Fitting a nanobody to a bacterial ACT domain-containing protein

The target was a bacterial ACT domain-containing protein, possibly a single domain of a larger chain. Its sequence: MRIIQIAVFLENKKGRLKEITDILASQSIDIRALSIAETKDFGVIRLIVNHPDRAYAVLKANELTVRKTEVLAVEVEDQPGGLNHVLGILEKNSVNIEYMYAFVEKASDKALLVMRFDDLDRAEKILSENKVSIVKADKIYKN

The site lay mostly on beta strands and mixed hydrophobic, polar and charged side chains. The binder was a 113-residue nanobody, with binding loops called CDR1, CDR2 and CDR3. Its starting sequence: EVQLVESGGGVVQPGGSLRLSCVASRIIDDLDFVAWYRQTPGNQRDWLATIPSPDNASYADSVKGRFTVSRDNAKNTVYLQMNSLRPEDTALYYCRDLLDGYWGQGTLVTVSS

Here is the predicted structure of the unmutated complex.
């Protein structure tokens, strides 16, 4: 099963990021990966958490703008050229990555990346056909 | 495959009004991250507004009080109502999905006598 990313709109207000992490902490929800993308006036925080449905519900209840999005957790070799190999497969097949970011903790001697694609079904098929490991939700949400 | 399609641009006199529409494709199943931008020649695209919920719209200072965003979830559409238009509002207007970075093709608004 695919991984659910939680995206939260960050208004250009002081302390908004801490507010989000405080809410998650109050619900004992662990952050497994995060990325912040911002412009001059606002930002978006992207999260992988261990309890995505609870995170969505509690953030929504606190009047934050939140969206659940399907992404892939892709393993790449943690050595020079590991990511380039995967990017080569995607480029050869004209698969576009919208964005990616790394998990907070090292899962093994391989790097684990969140990847979002414009065509998620096609990306998953191509990666699998080329023996690229995609980590399933049960391994990410453990506990 | 994924498209945001803007429409409603045109030529209008100063002080006039115009309503832009942004129709989102099915893969944008939540309009909360759809925002309006505009671009004048030679400049970067500037954020104008977003409407995460009916009661929680945000606006750039340059358009507060003159522009209003709204949405129709049944039509998967976001609107930008532009009132009291000024010559400096002349630009190509875009909608964008802030989460995944999709852009529309833009609709041209010209404010001139």
């Amino acid at each position: 099963m695919r991984i659910i990313q939680i995206a939260v709109f960050l208004e250009n207000k002081k302390g908004r990021l801490k507010e989000i992490t405080d809410i998650l902490a109050s619900q004992s929800i662990d952050i497994r990966a995060l990325s912040i993308a911002e412009t001059k006036d606002f930002g978006v925080i992207r999260l992988i958490v261990n309890h995505p449905d609870r995170a969505y519900a509690v953030l929504k209840a606190n009047e934050l703008t939140v969206r659940k999005t399907e992404v892939l957790a892709v393993e790449v070799e943690d050595q020079p050229g590991g990511l380039n190999h995967v990017l080569g497969i995607l480029e050869k097949n004209s698969v576009n990555i919208e964005y990616m970011y790394a998990f907070v903790e090292k899962a093994s001697d391989k790097a684990l990346l969140v990847m979002r694609f414009d065509d998620l079904d096609r990306a998953e098929k191509i990666l699998s056909e080329n023996k690229v490991s995609i980590v399933k939700a049960d391994k990410i949400y453990k506990n | 495959e994924v498209q945001l399609v803007e429409s409603g641009g045109g030529v209008v006199q100063p002080g006039g009004s115009l309503r832009l529409s942004c129709v989102a494709s099915r893969i944008i199943d939540d309009l909360d991250f759809v925002a309006w931008y505009r671009q004048t020649p030679g400049n970067q695209r500037d954020w104008l507004a977003t409407i995460p919920s009916p009661d929680n719209a945000s606006y750039a200072d340059s358009v507060k009080g003159r522009f209003t965003v709204s949405r129709d979830n049944a039509k998967n559409t976001v609107y930008l109502q532009m009132n009291s238009l000024r010559p400096e509002d002349t630009a190509l207007y875009y909608c964008r999905d802030l989460l995944d970075g999709y852009w529309g093709q833009g609709t041209l608004v010209t404010v001139s006598s």

Numbering runs sequentially along each chain, with no antibody scheme, and all substitutions were in the binder. Every structure and every change in binding came from prediction, not measurement. The starting design, which the model could not place reliably on the target, was the first baseline.

The first mutant changed F to Q at position 33 in CDR1 and L to M at 98 in CDR3, and it came out behind in the prediction. Neither it nor the baseline had a dependable pose, so contacts could not explain why.

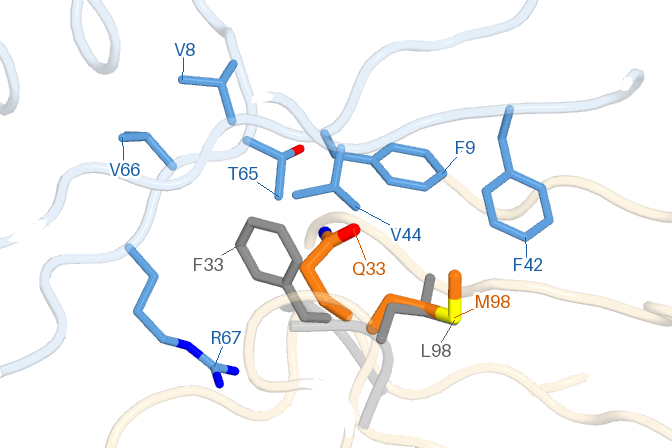
F to Q at 33 and L to M at 98 near target F9, F42 and V44, with old side chains gray, new ones orange and target residues blue. Throughout, dashed lines are the polar contacts of just the one model drawn; only those that persist from model to model count as bonds in the text.

Next came D to L at position 29, F to M at 33, D to E at 100 and Y to R at 102. Computed binding went down. The placement remained uncertain, and the starting design stayed.

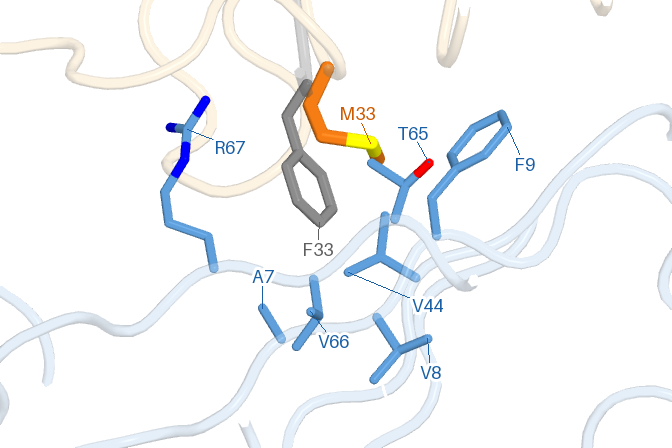
F to M at 33, with target F9, V44 and T65.

With I to D at position 28, P to V at 52 and L to F at 99, computed binding went up sharply. Now there was a pose to read. Binder F99, in CDR3, lay against target A7, V8, F9, V44, T65, V66 and R67, and made a backbone hydrogen bond to R46. Binder V52, in CDR2, rested on target F9 and T65, with a backbone hydrogen bond to T65, while D28 found no lasting partner. A broad aromatic ring plausibly suited this partly hydrophobic surface better than leucine, though the substitutions were not separated. All three entered the baseline.

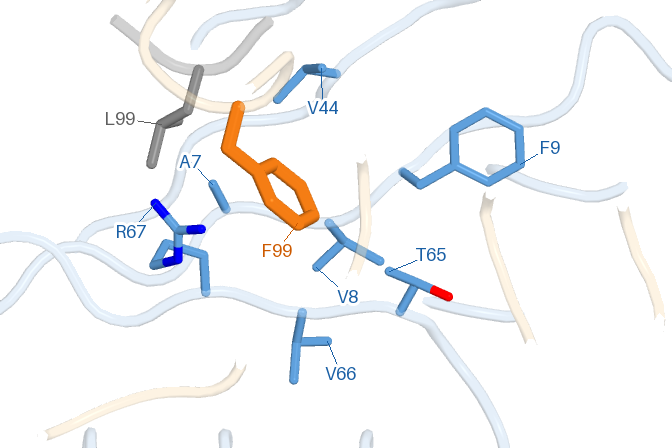
L to F at 99, with target A7, V8, F9, V44 and T65 to R67.

Changing D to F at position 29 and D to S at 30 put the next mutant far behind in the prediction. Binder D29 had hydrogen-bonded to target Y56 and the K68 backbone, and D30 had made a salt bridge with K60 and a backbone hydrogen bond to R67. Without these CDR1 acids the pose became unreliable, perhaps because they had complemented the nearby positive charges.

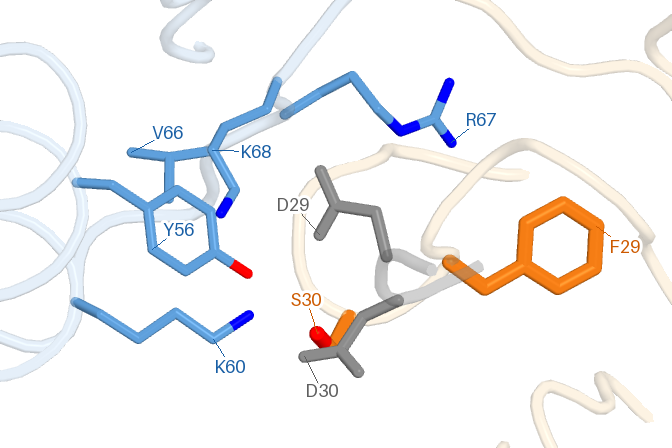
D to F at 29 and D to S at 30, laid onto the earlier pose, with target Y56, K60, R67 and K68.

Then L to F at position 31, F to T at 33 and F to Q at 99 were combined, and computed binding went down steeply. Binder L31 had only grazed target R67, but F33 had packed against F9 and F42, and F99 had spanned the strands. Trading both rings for polar side chains probably removed much of the hydrophobic contact, and no convincing pose remained.

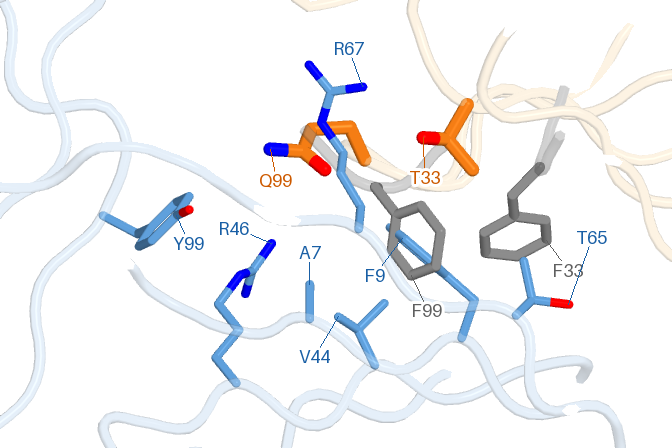
F to Q at 99 and F to T at 33, with target A7, F9, V44 and R67.

A mutant with D to W at position 29, V to I at 52 and L to M at 98 came out well behind in the prediction. The model could no longer place it with confidence. It gave up the acid that had bonded to target Y56, and altered the side chains resting on F9 and T65 (binder V52) and on F42 (binder L98). Crowding by tryptophan or isoleucine was one possible cause.

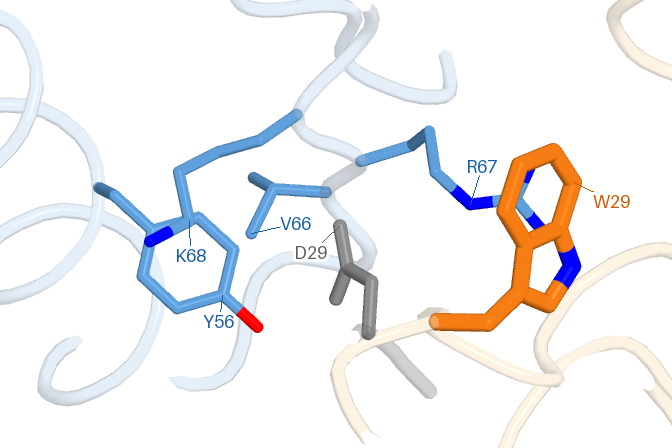
D to W at 29, laid onto the earlier pose, with target Y56, R67 and K68.

For D to G at position 29, F to K at 33 and D to S at 97, computed binding went down a long way. The pose was again uncertain. Besides removing the D29 side chain, this put a charge where a ring had met target F9 and F42, and took away the acid in CDR3 that had paired with target R67. Any of these could have been costly.

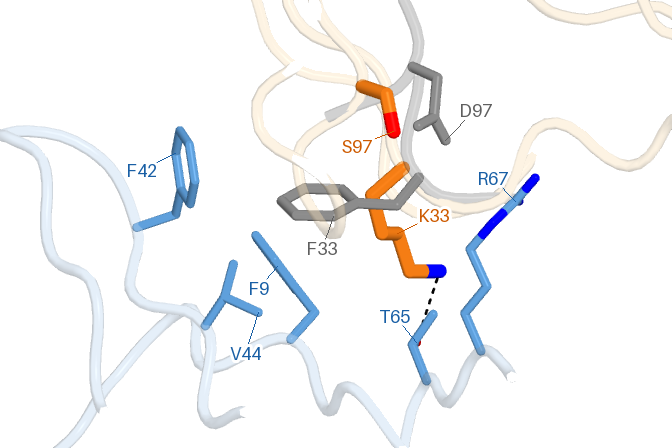
F to K at 33 and D to S at 97, with target F9, F42 and R67.

The following mutant carried D to Y at position 29, T to M at 50, S to K at 58 and G to L at 101. It came out ahead in the prediction. Binder Y29 left the aspartate's contacts with target Y56 and K68 behind, but lay against R67 and hydrogen-bonded to it, so an acid was not required here. The other positions had lacked steady contacts. Now binder M50 packed on target F42, L101 packed on target Y99, and K58 brushed D41. The added hydrophobic contact may have offset two lost links, binder D30 to target K60 and binder D100 to target Y99. The whole set joined the baseline.

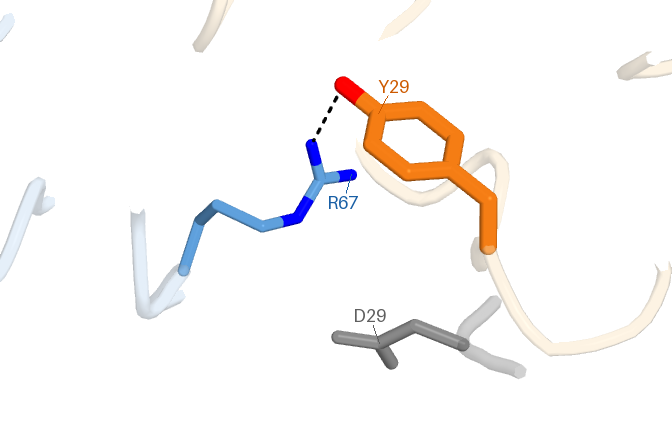
D to Y at 29 beside target R67, with the old binder laid onto the new pose.

Computed binding went up with S to G at position 53 and L to E at 98. Binder G53 just reached target T65, where serine had made no stable contact. Binder E98 only skimmed target F42, V44 and R46, whereas leucine had packed on F42. Glycine may have relaxed CDR2, or glutamate may have suited the nearby arginine, but such light contacts did not settle it. Both were carried forward.

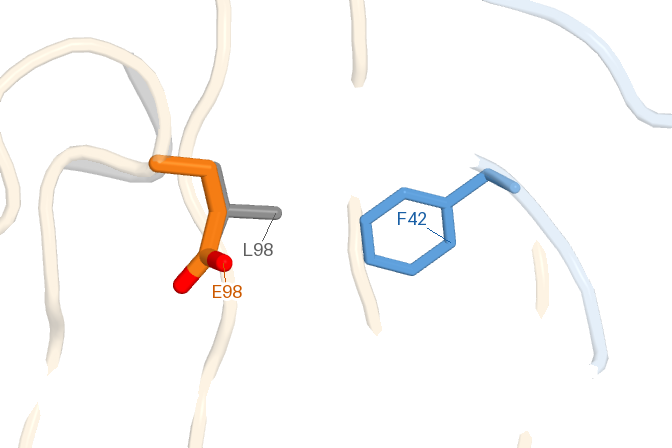
L to E at 98, with target F42.

Next, K to R at position 58, D to L at 97, E to I at 98 and D to S at 100 left the design far behind in the prediction. In the baseline, binder K58 formed a salt bridge with target E11, D97 and D100 both did so with R67, and D100 also hydrogen-bonded to T69. Stripping CDR3 of its acids was the likeliest reason that no trustworthy pose survived.

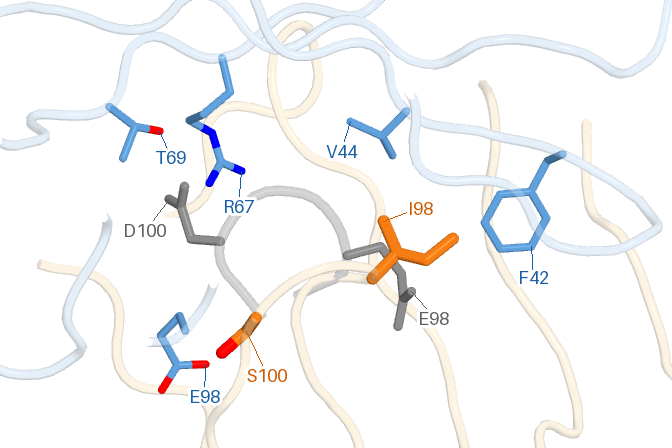
D to S at 100 and E to I at 98, laid onto the earlier pose, with target F42, V44, R67 and T69.

With D to E at position 97 and D to Q at 100, computed binding went down. Binder E97 still paired with target R67. Neutral Q100 hydrogen-bonded to target T69 and Y99 but could not keep the salt bridge. Elsewhere, binder Y29 lost its hydrogen bond to R67, binder F99 slipped off target F9, and L101 left target Y99. Both charge and short side chains may have helped seat this loop.

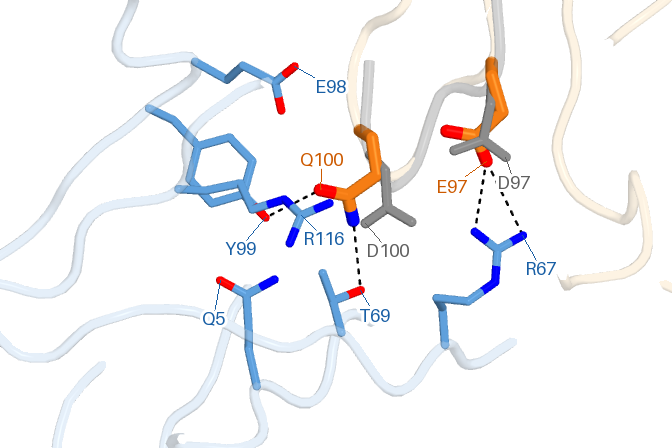
D to Q at 100 and D to E at 97, with target R67, T69 and Y99.

Changing D to G at position 28 and N to L at 56 left computed binding about level. Neither residue at 28 held a contact. Binder L56 packed against target F9 and E11, which asparagine had only brushed, but this brought no evident benefit, and the baseline stood.

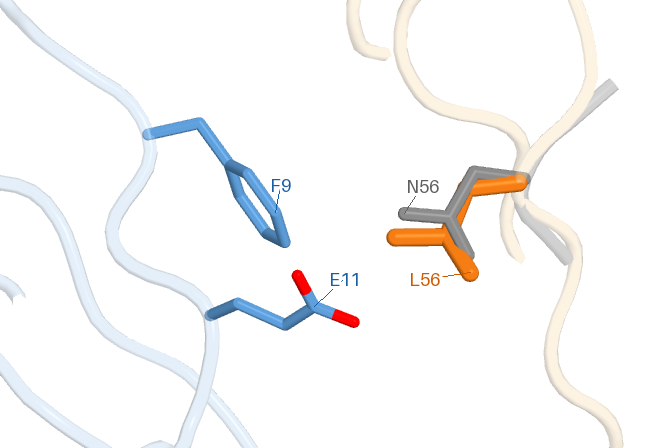
N to L at 56, with target F9 and E11.

A mutant with Y to G at position 29 and V to A at 52 came out a long way behind in the prediction. Glycine lost the tyrosine's hold on target R67, and alanine kept F9 but no longer reached T65. Binder D30 and D32 also lost their bonds to R67, and binder F99 left V44. Shrinking these side chains seemed to loosen their neighbours, despite new packing of binder Y102 on target R116 and D118.

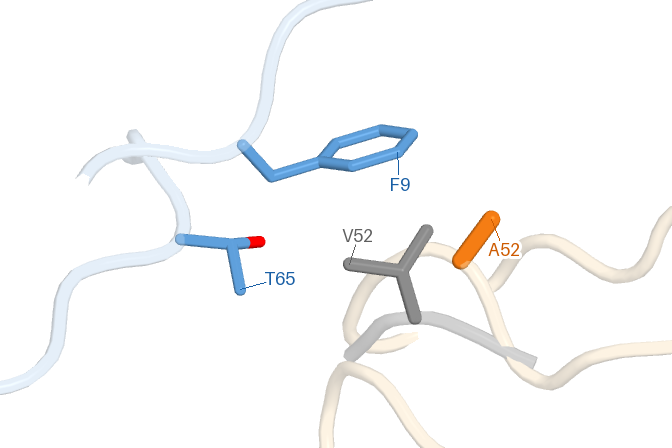
V to A at 52, with target F9 and T65.

When N to Y at position 56 accompanied F to Q at 99, computed binding went down heavily. Binder N56 had been marginal, whereas F99 had covered the surface from target A7 to R67. Both mutants with glutamine at 99 lacked a reliable pose, which pointed to the missing ring, although tyrosine could have contributed here.

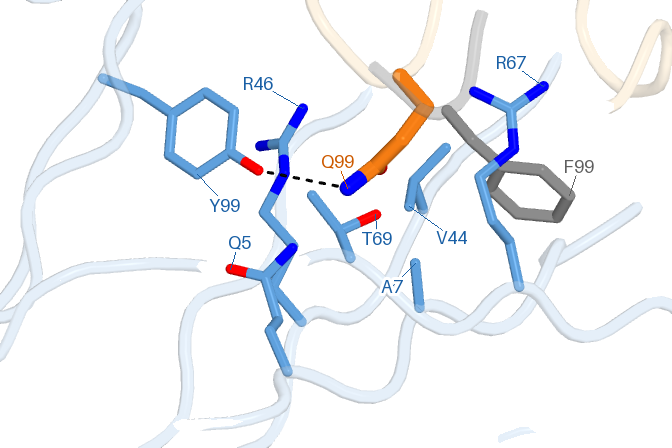
F to Q at 99, with target A7, V44, R46 and R67.

The pairing of D to E at position 30 with F to D at 33 came out far behind in the prediction. Binder E30 preserved the backbone hydrogen bond to target R67. Binder D33 still touched target F9 but lost F42, and D32 came away from T65. An acid against this aromatic patch was the more likely cause.

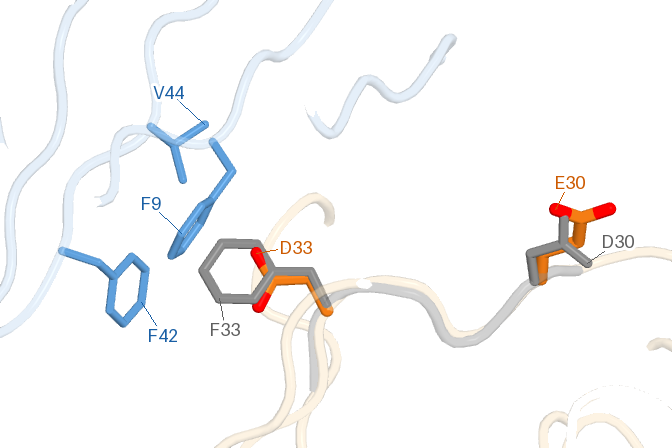
F to D at 33 and D to E at 30, with target F9, F42 and V44.

The best design overall was therefore the baseline reached with the substitutions at 53 and 98. It came out far ahead of the start in the prediction, with a moderately confident interface, and contained D28, Y29, M50, V52, G53, K58, E98, F99 and L101 as new residues. Its sequence: EVQLVESGGGVVQPGGSLRLSCVASRIDYDLDFVAWYRQTPGNQRDWLAMIVGPDNAKYADSVKGRFTVSRDNAKNTVYLQMNSLRPEDTALYYCRDEFDLYWGQGTLVTVSS

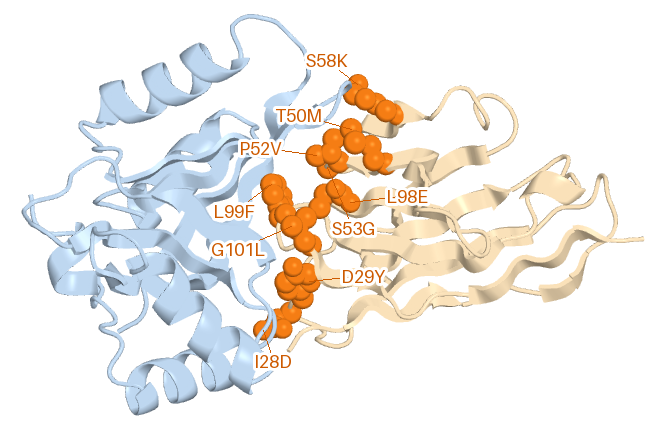
The final complex, with the target pale blue, the binder pale orange and side chains that differ from the start as orange spheres.

So what did this target want? The predictions favored hydrophobic cover for target F9, F42 and V44, with phenylalanine at binder positions 99 and 33, supported by M50 and V52. They also favored surrounding target R67 with aspartates at binder positions 32, 97 and 100, a tyrosine at 29 and a backbone hydrogen bond from 30. Further out, binder K58 paired with target E11, L101 rested on target Y99, and Y102 hydrogen-bonded to R116, while positions 28 and 56 appeared to tolerate some change. The predictions disfavored polar or charged replacements for the two phenylalanines, removing the aspartates in CDR3, and shrinking 29 and 52 together. Because substitutions always came in groups, each of these preferences remains an inference.